# Tuning a minibinder against the toxin RelE

The target is the addiction module toxin RelE from an unclassified Candidatus Omnitrophota, possibly one domain of it: MRYQLVFTSRAKKDLNRLPASLLDRFTKAFEQIARDPYCGKALKGELHNLFSYRMGDYRIIYQIEKNKVTVIVLKIGHRKDVYK

The starting design is a minibinder of 93 residues: DNRELDTAFTFPLRLPDGREAKLAGFFVPAPGKPPRIEVLYAKAIRLDDAREVIVALARELDREMPGAIPDLEEFIEQGVEELREYLEKAAAQ

In silico complex, binder last:
Amino acid sequence: MRYQLVFTSRAKKDLNRLPASLLDRFTKAFEQIARDPYCGKALKGELHNLFSYRMGDYRIIYQIEKNKVTVIVLKIGHRKDVYK
Amino acid sequence: DNRELDTAFTFPLRLPDGREAKLAGFFVPAPGKPPRIEVLYAKAIRLDDAREVIVALARELDREMPGAIPDLEEFIEQGVEELREYLEKAAAQ
């Protein structure tokens, strides 16, 4: 089942700050998450119920709403910064 | 939380000359009007392709959800304007 991806205002702002050369790769990552949102790494501790998808040095942080077949993309950023 | 959530879309298409094009972006709700599109990324799409691409997108949406977009002509006109603006900015760099 293909999940619908929805983006928060924060995640859209994060996308707009990324190098344009990476955007094609990010669209492919979004398609992969839509096909199988459980392909990302389940986060633990205070970030439980969240998932992280690795795209090079970047991470896509998202939440899965299985009953709505929807992924909510919360943040996107460099691995050094995105968990802060 | 009443935060607006924008639906992402990715629309691959093959243009008549064989180019493998892609348009990616967001649908932004507009009360009482068709949703607006915001362009994130366009691959292999030139300025003079813009109308053809948006018309193809509108037809696909109408096929999948007949009647869901209340004014397809307004949707197309806004979409063409947005895509052309994006392409003009990309060409200026």

The site combines a target strand, which includes Q4 to F7, with a neighboring helical surface. The binder's first strand pairs with the target strand through backbone hydrogen bonds. Binder F26 and L40 lie against a hydrophobic patch formed by target F7, L15 and L23, while target K12, D24 and E31 supply charges around it.

All structures here are models, and every effect on binding is a computed estimate with no experiment behind it. Each trial makes one mutation in the parent, meaning the best design so far. Mutation names always refer to the binder.

## Around the edges of the site

Trial 1 makes E4F, which is predicted to bind more weakly than the parent. The glutamate, in a binder loop, only grazes target F7 and S9. With phenylalanine there, the backbone forms a hydrogen bond to target S9, but the ring gains no packing partner. A hydrophobic group left unburied is probably a poor exchange for a well-solvated charge.

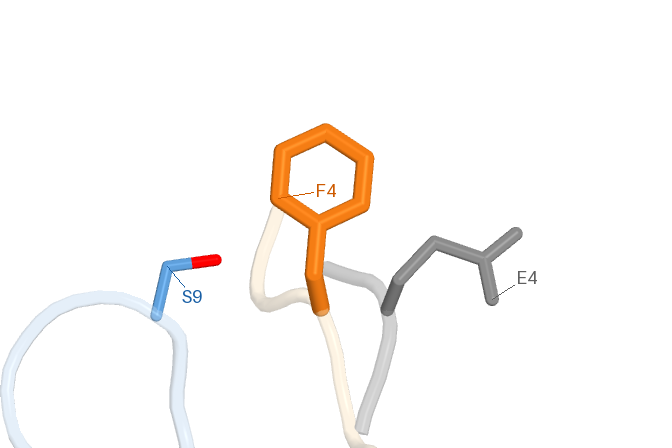
E4F near target S9, with the old side chain in gray, the new one in orange and the target in blue. In every panel, a dashed line is a polar contact in that particular model; the discussion ignores those that don't recur across predictions.

In trial 2, E38D lowers the predicted affinity. Both acids reach from the binder's fourth strand to form a salt bridge with target K12, so the contacts alone do not explain the loss. Aspartate is one methylene shorter and may fit the space less comfortably.

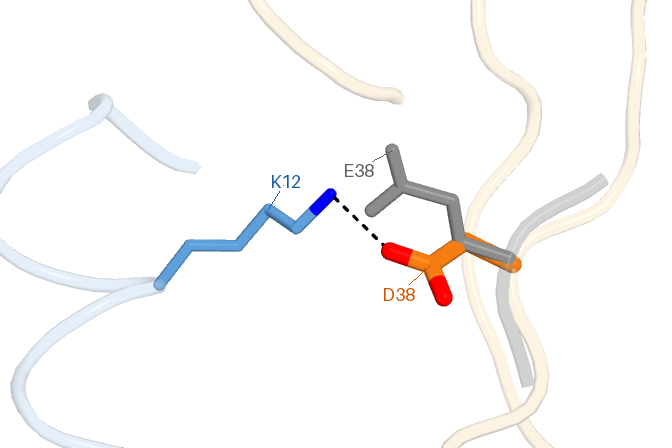
E38D beside target K12.

Trial 3 reverses a charge with K22E, and the result is far inferior by the score. The lysine, on the binder's second strand, forms salt bridges with target D24 and E31 and a hydrogen bond with target T27. The variant cannot be placed on the target with confidence. Repulsion between the new glutamate and those two acids is a likely cause.

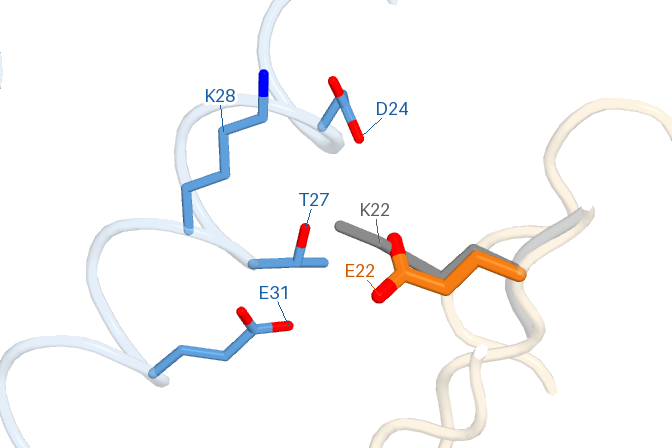
K22E with target D24, T27, K28 and E31, the variant laid onto the parent's pose.

T10K, in trial 4, is computed to be strongly unfavorable. The threonine sits on the binder's first strand and rests against target E31. Lysine might seem a natural partner for that acid, yet the model finds no reliable binding arrangement. The position may simply lack room for a long side chain.

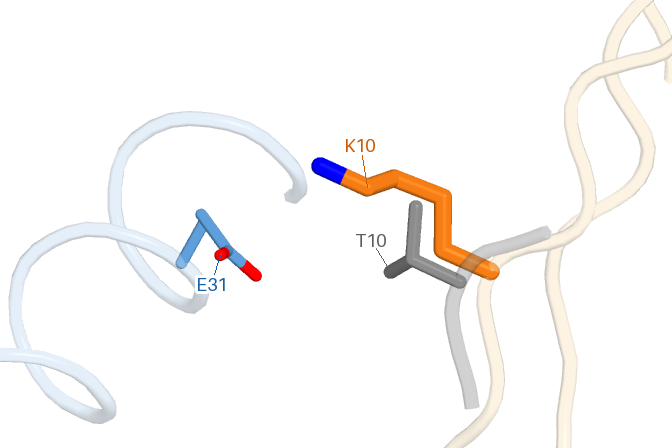
T10K beside target E31.

Trial 5 tests P29Q, which is predicted to bind more tightly. Neither residue makes a lasting target contact from this spot on the binder's third strand, but binder T10 gains a hydrogen bond to target E31. The effect looks indirect: replacing proline restores a backbone NH and may let the sheet settle differently. P29Q joins the parent.

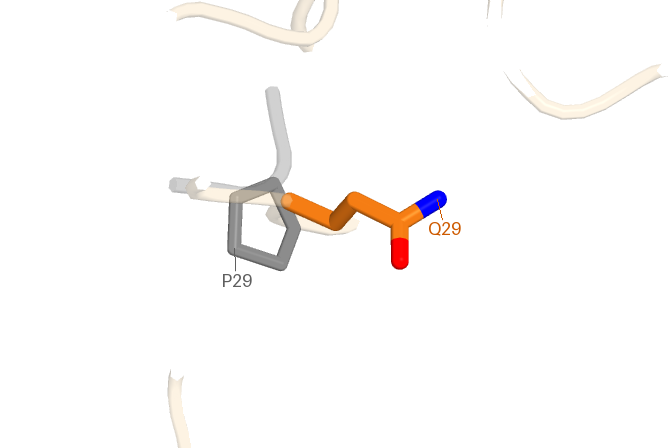
P29Q, with no target residue close enough to be drawn.

## Where the strands pair

In trial 6, T7Y makes the predicted affinity much lower. Tyrosine lies against target Q4 just as threonine does, and binder A8 even adds packing on target L5. These contacts leave the drop unexplained, although a bulky ring could be awkward in the paired strand.

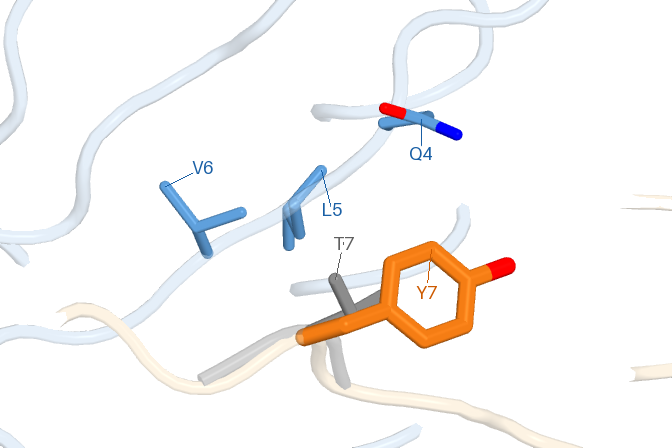
T7Y with target Q4, L5 and V6.

Trial 7 introduces D6Y, and the design is predicted to bind far more tightly. The aspartate pairs its backbone with target F7, and it packs against and forms a salt bridge with target K12. The tyrosine instead pairs its backbone with target L5, packs on target L5 and F7, and hydrogen bonds to K12. Its ring suits the hydrophobic strand residues, while its hydroxyl offers a polar group for the lysine.

The whole binder shifts with this change of strand register. Binder L5 leaves target V6 and T8, and binder T7 stops packing on target Q4. In exchange, binder R3 packs on target V6 and forms a salt bridge with target E65, and binder D1 forms one with target K68. The gain probably reflects this whole rearrangement. D6Y is carried forward.

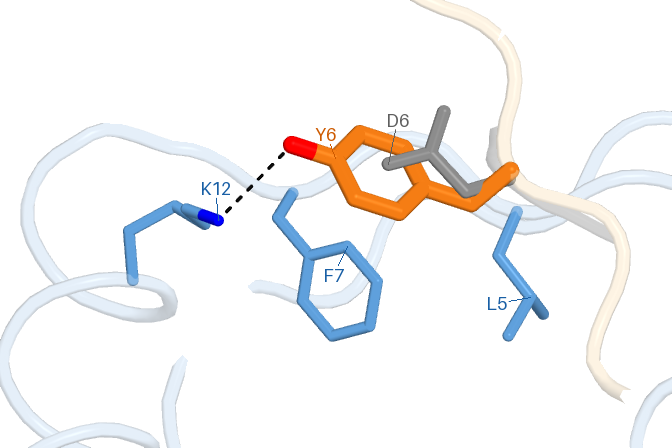
D6Y with target L5, F7 and K12, the old binder laid onto the new pose.

A8E, in trial 8, is computed to be highly unfavorable. In the parent, the alanine packs on target F30 and E31 and makes a backbone hydrogen bond to target R2. The glutamate packs on target F7 and F30 and pairs its backbone with target L5, as the binder slides back toward its starting register. The contacts of binder D1 and R3 are lost. A larger, charged side chain presumably fits poorly between a phenylalanine and another acid.

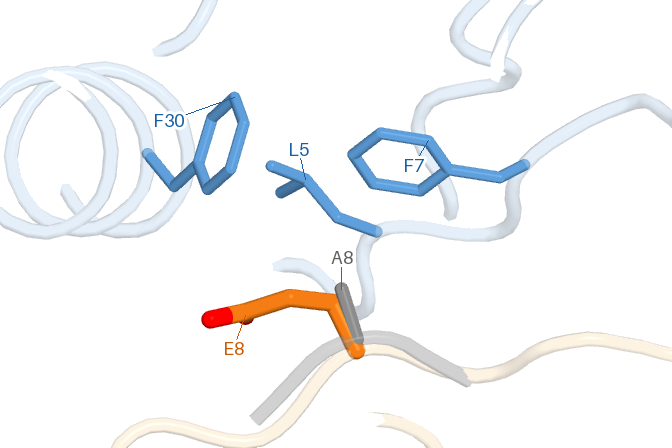
A8E with target L5, F7 and F30, the old binder laid onto the new pose.

Trial 9 makes T7A, which is predicted to bind much more weakly. The threonine now only brushes target R2 and Q4. Alanine packs on Q4 and binder Y6 adds packing on target K12, but binder Q29 loses a hydrogen bond that it makes to Q4 in the current parent. Since both a larger and a smaller residue do badly here, threonine's branched, strand-favoring shape may be what counts.

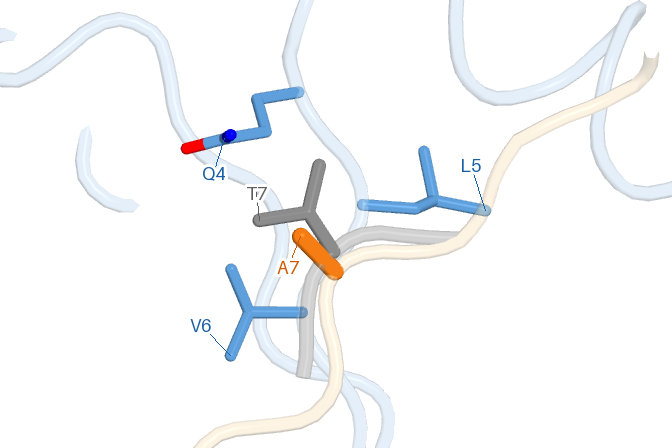
T7A with target Q4, L5 and V6, the old binder laid onto the new pose.

## The binder's loops and sheet face

With G25S in trial 10, predicted affinity falls sharply. The loop glycine makes only glancing contact with target T27, and serine has no consistent target partner. Even so, the binder shifts: its Y6 pairs with target F7, and the salt bridges from its D1 and R3 disappear. Glycine may allow a backbone shape or a close approach that serine hinders.

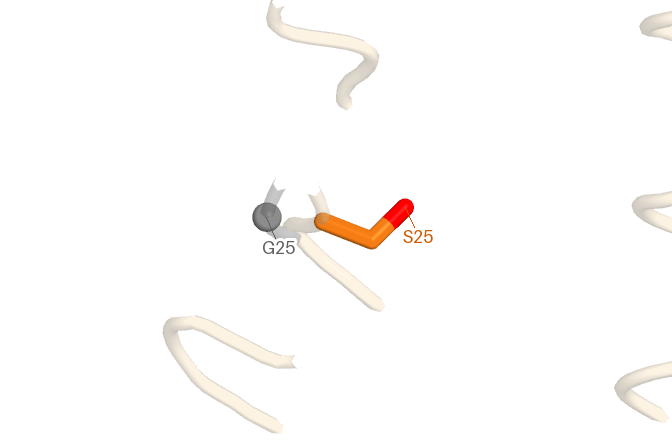
G25S, with the old binder laid onto the new pose and no target residue near enough to be drawn.

Trial 11, R3H, is far inferior by the score. Although it lies near the like charge of target K68, the loop arginine packs on target V6 and forms a salt bridge with target E65. Histidine keeps neither contact, and the bridge from binder D1 to K68 also goes. Being shorter and mostly neutral, histidine probably lacks both the reach and the charge for this role.

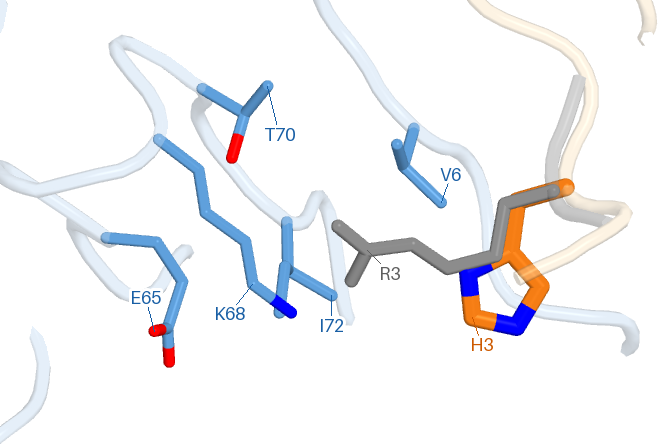
R3H with target V6, E65, K68, T70 and I72.

In trial 12, F26Q is predicted to weaken binding greatly. From the binder's third strand, the phenylalanine packs against two aromatic rings, target F7 and F30. Glutamine keeps only F7, and binder Y41 loses its packing on target L23. A polar amide is likely a poor filler for this hydrophobic cluster.

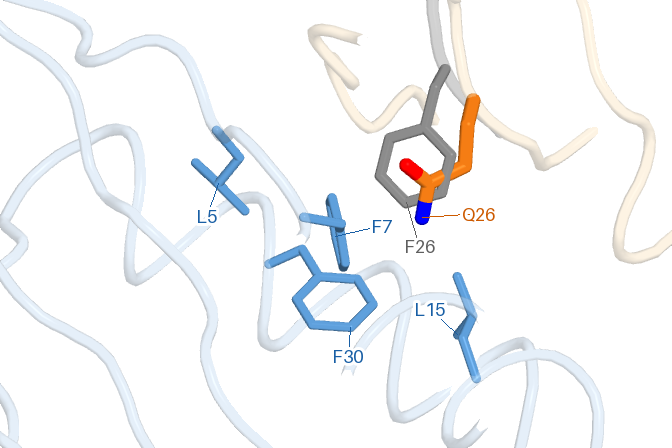
F26Q with target L5, F7, L15 and F30.

## Between the target's strand and helices

Trial 13 tries A8P, which is computed to be favorable. Alanine's backbone hydrogen bond to target R2 is lost, but proline keeps the packing on target F30 and E31 and extends it to target L5 and A34. Its compact nonpolar ring appears to fill this recess more completely. Proline also has no backbone NH, which may discourage the starting register, where position 8 pairs with target L5. A8P becomes part of the parent.

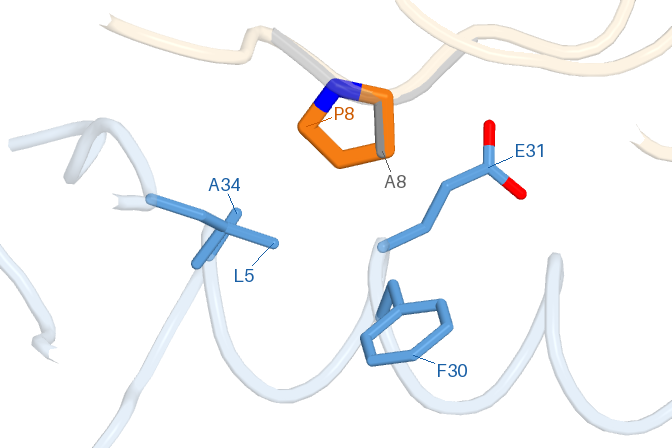
A8P with target L5, F30, E31 and A34.

P8Y, in trial 14, is predicted to bind more weakly. Tyrosine packs on target L5, F7 and F30 but gives up proline's contacts with target E31 and A34. The binder slips toward the starting register, with position 8 paired to target L5, and binder R3 leaves target V6 and E65. Together with A8E, this suggests that the recess accepts only compact side chains.

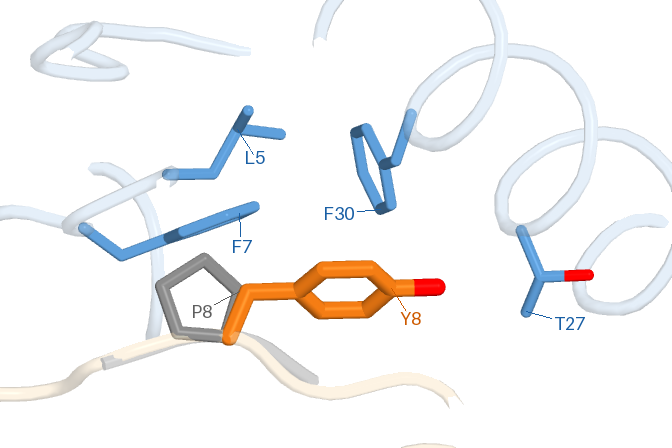
P8Y with target L5, F7, T27 and F30, the old binder laid onto the new pose.

Trial 15 makes Y6S, and predicted affinity is lower. Serine preserves the backbone pairing with target L5 and still touches target L5 and F7, but the hydrogen bond to target K12 is gone. Elsewhere, binder F26 gains target L15 while binder L40 loses target T27. The register evidently can hold without tyrosine, whose advantage may lie in its broader surface and longer reach.

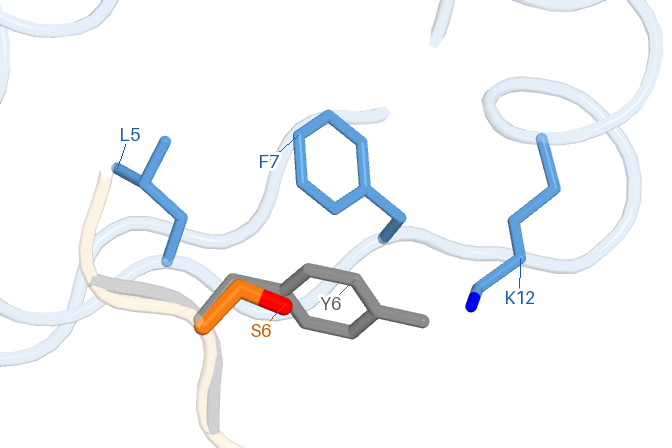
Y6S with target L5, F7 and K12.

In trial 16, E38Q leaves predicted affinity essentially unchanged, and the parent is kept. Glutamine loses the salt bridge to target K12 and only skims target L15. Binder Y6 also loses its hydrogen bond to K12, but binder E4 forms a new salt bridge with that lysine, which may compensate. Set beside E38D, this hints that length matters more than charge at position 38.

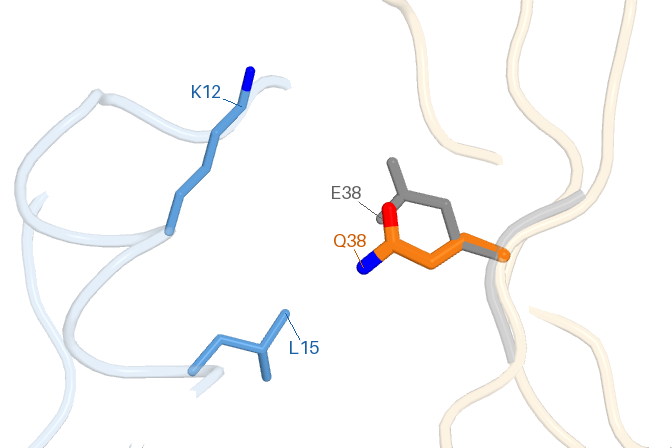
E38Q with target K12 and L15.

## The interface as a whole

The best design carries D6Y, A8P and P29Q. It is predicted to bind far more tightly than the starting design, and its interface is modeled with confidence.

Its sequence is: DNRELYTPFTFPLRLPDGREAKLAGFFVQAPGKPPRIEVLYAKAIRLDDAREVIVALARELDREMPGAIPDLEEFIEQGVEELREYLEKAAAQ

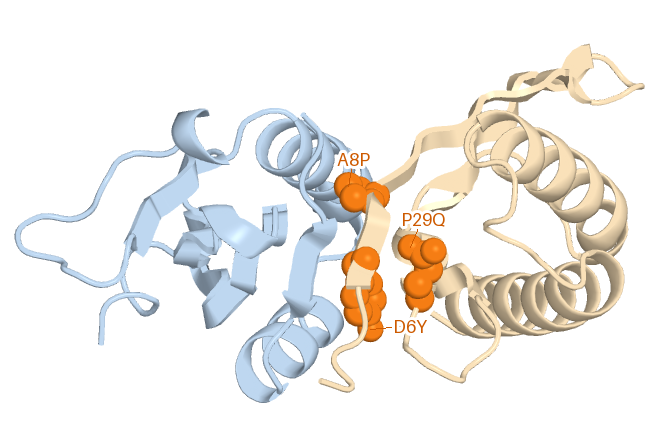
The final complex, with the target in pale blue, the binder in pale orange and the side chains that differ from the start as orange spheres.

The predictions favor a binder whose first strand pairs with target L5 through position 6, with tyrosine there to cover target L5 and F7 and reach target K12. Position 8 does best with a compact nonpolar residue, proline above alanine, against target L5, F30, E31 and A34. An aromatic ring at position 26 suits target F7 and F30. Binder L40 and Y41 extend the packing toward target L15 and L23, though neither was varied.

Around this core, the models favor arginine at position 3 for target V6 and E65, and lysine at position 22 for target D24. They prefer threonine at position 7 and glutamine at 29, both hydrogen bonded to target Q4, and threonine at 10 for target E31. Position 38 accepts glutamate or glutamine better than aspartate.

The predictions argue against an acid at position 22, long or bulky side chains at 7, 8 and 10, and phenylalanine at 4. They also disfavor trimming T7 to alanine or replacing G25 with serine, even though those binder residues make little direct contact with the target.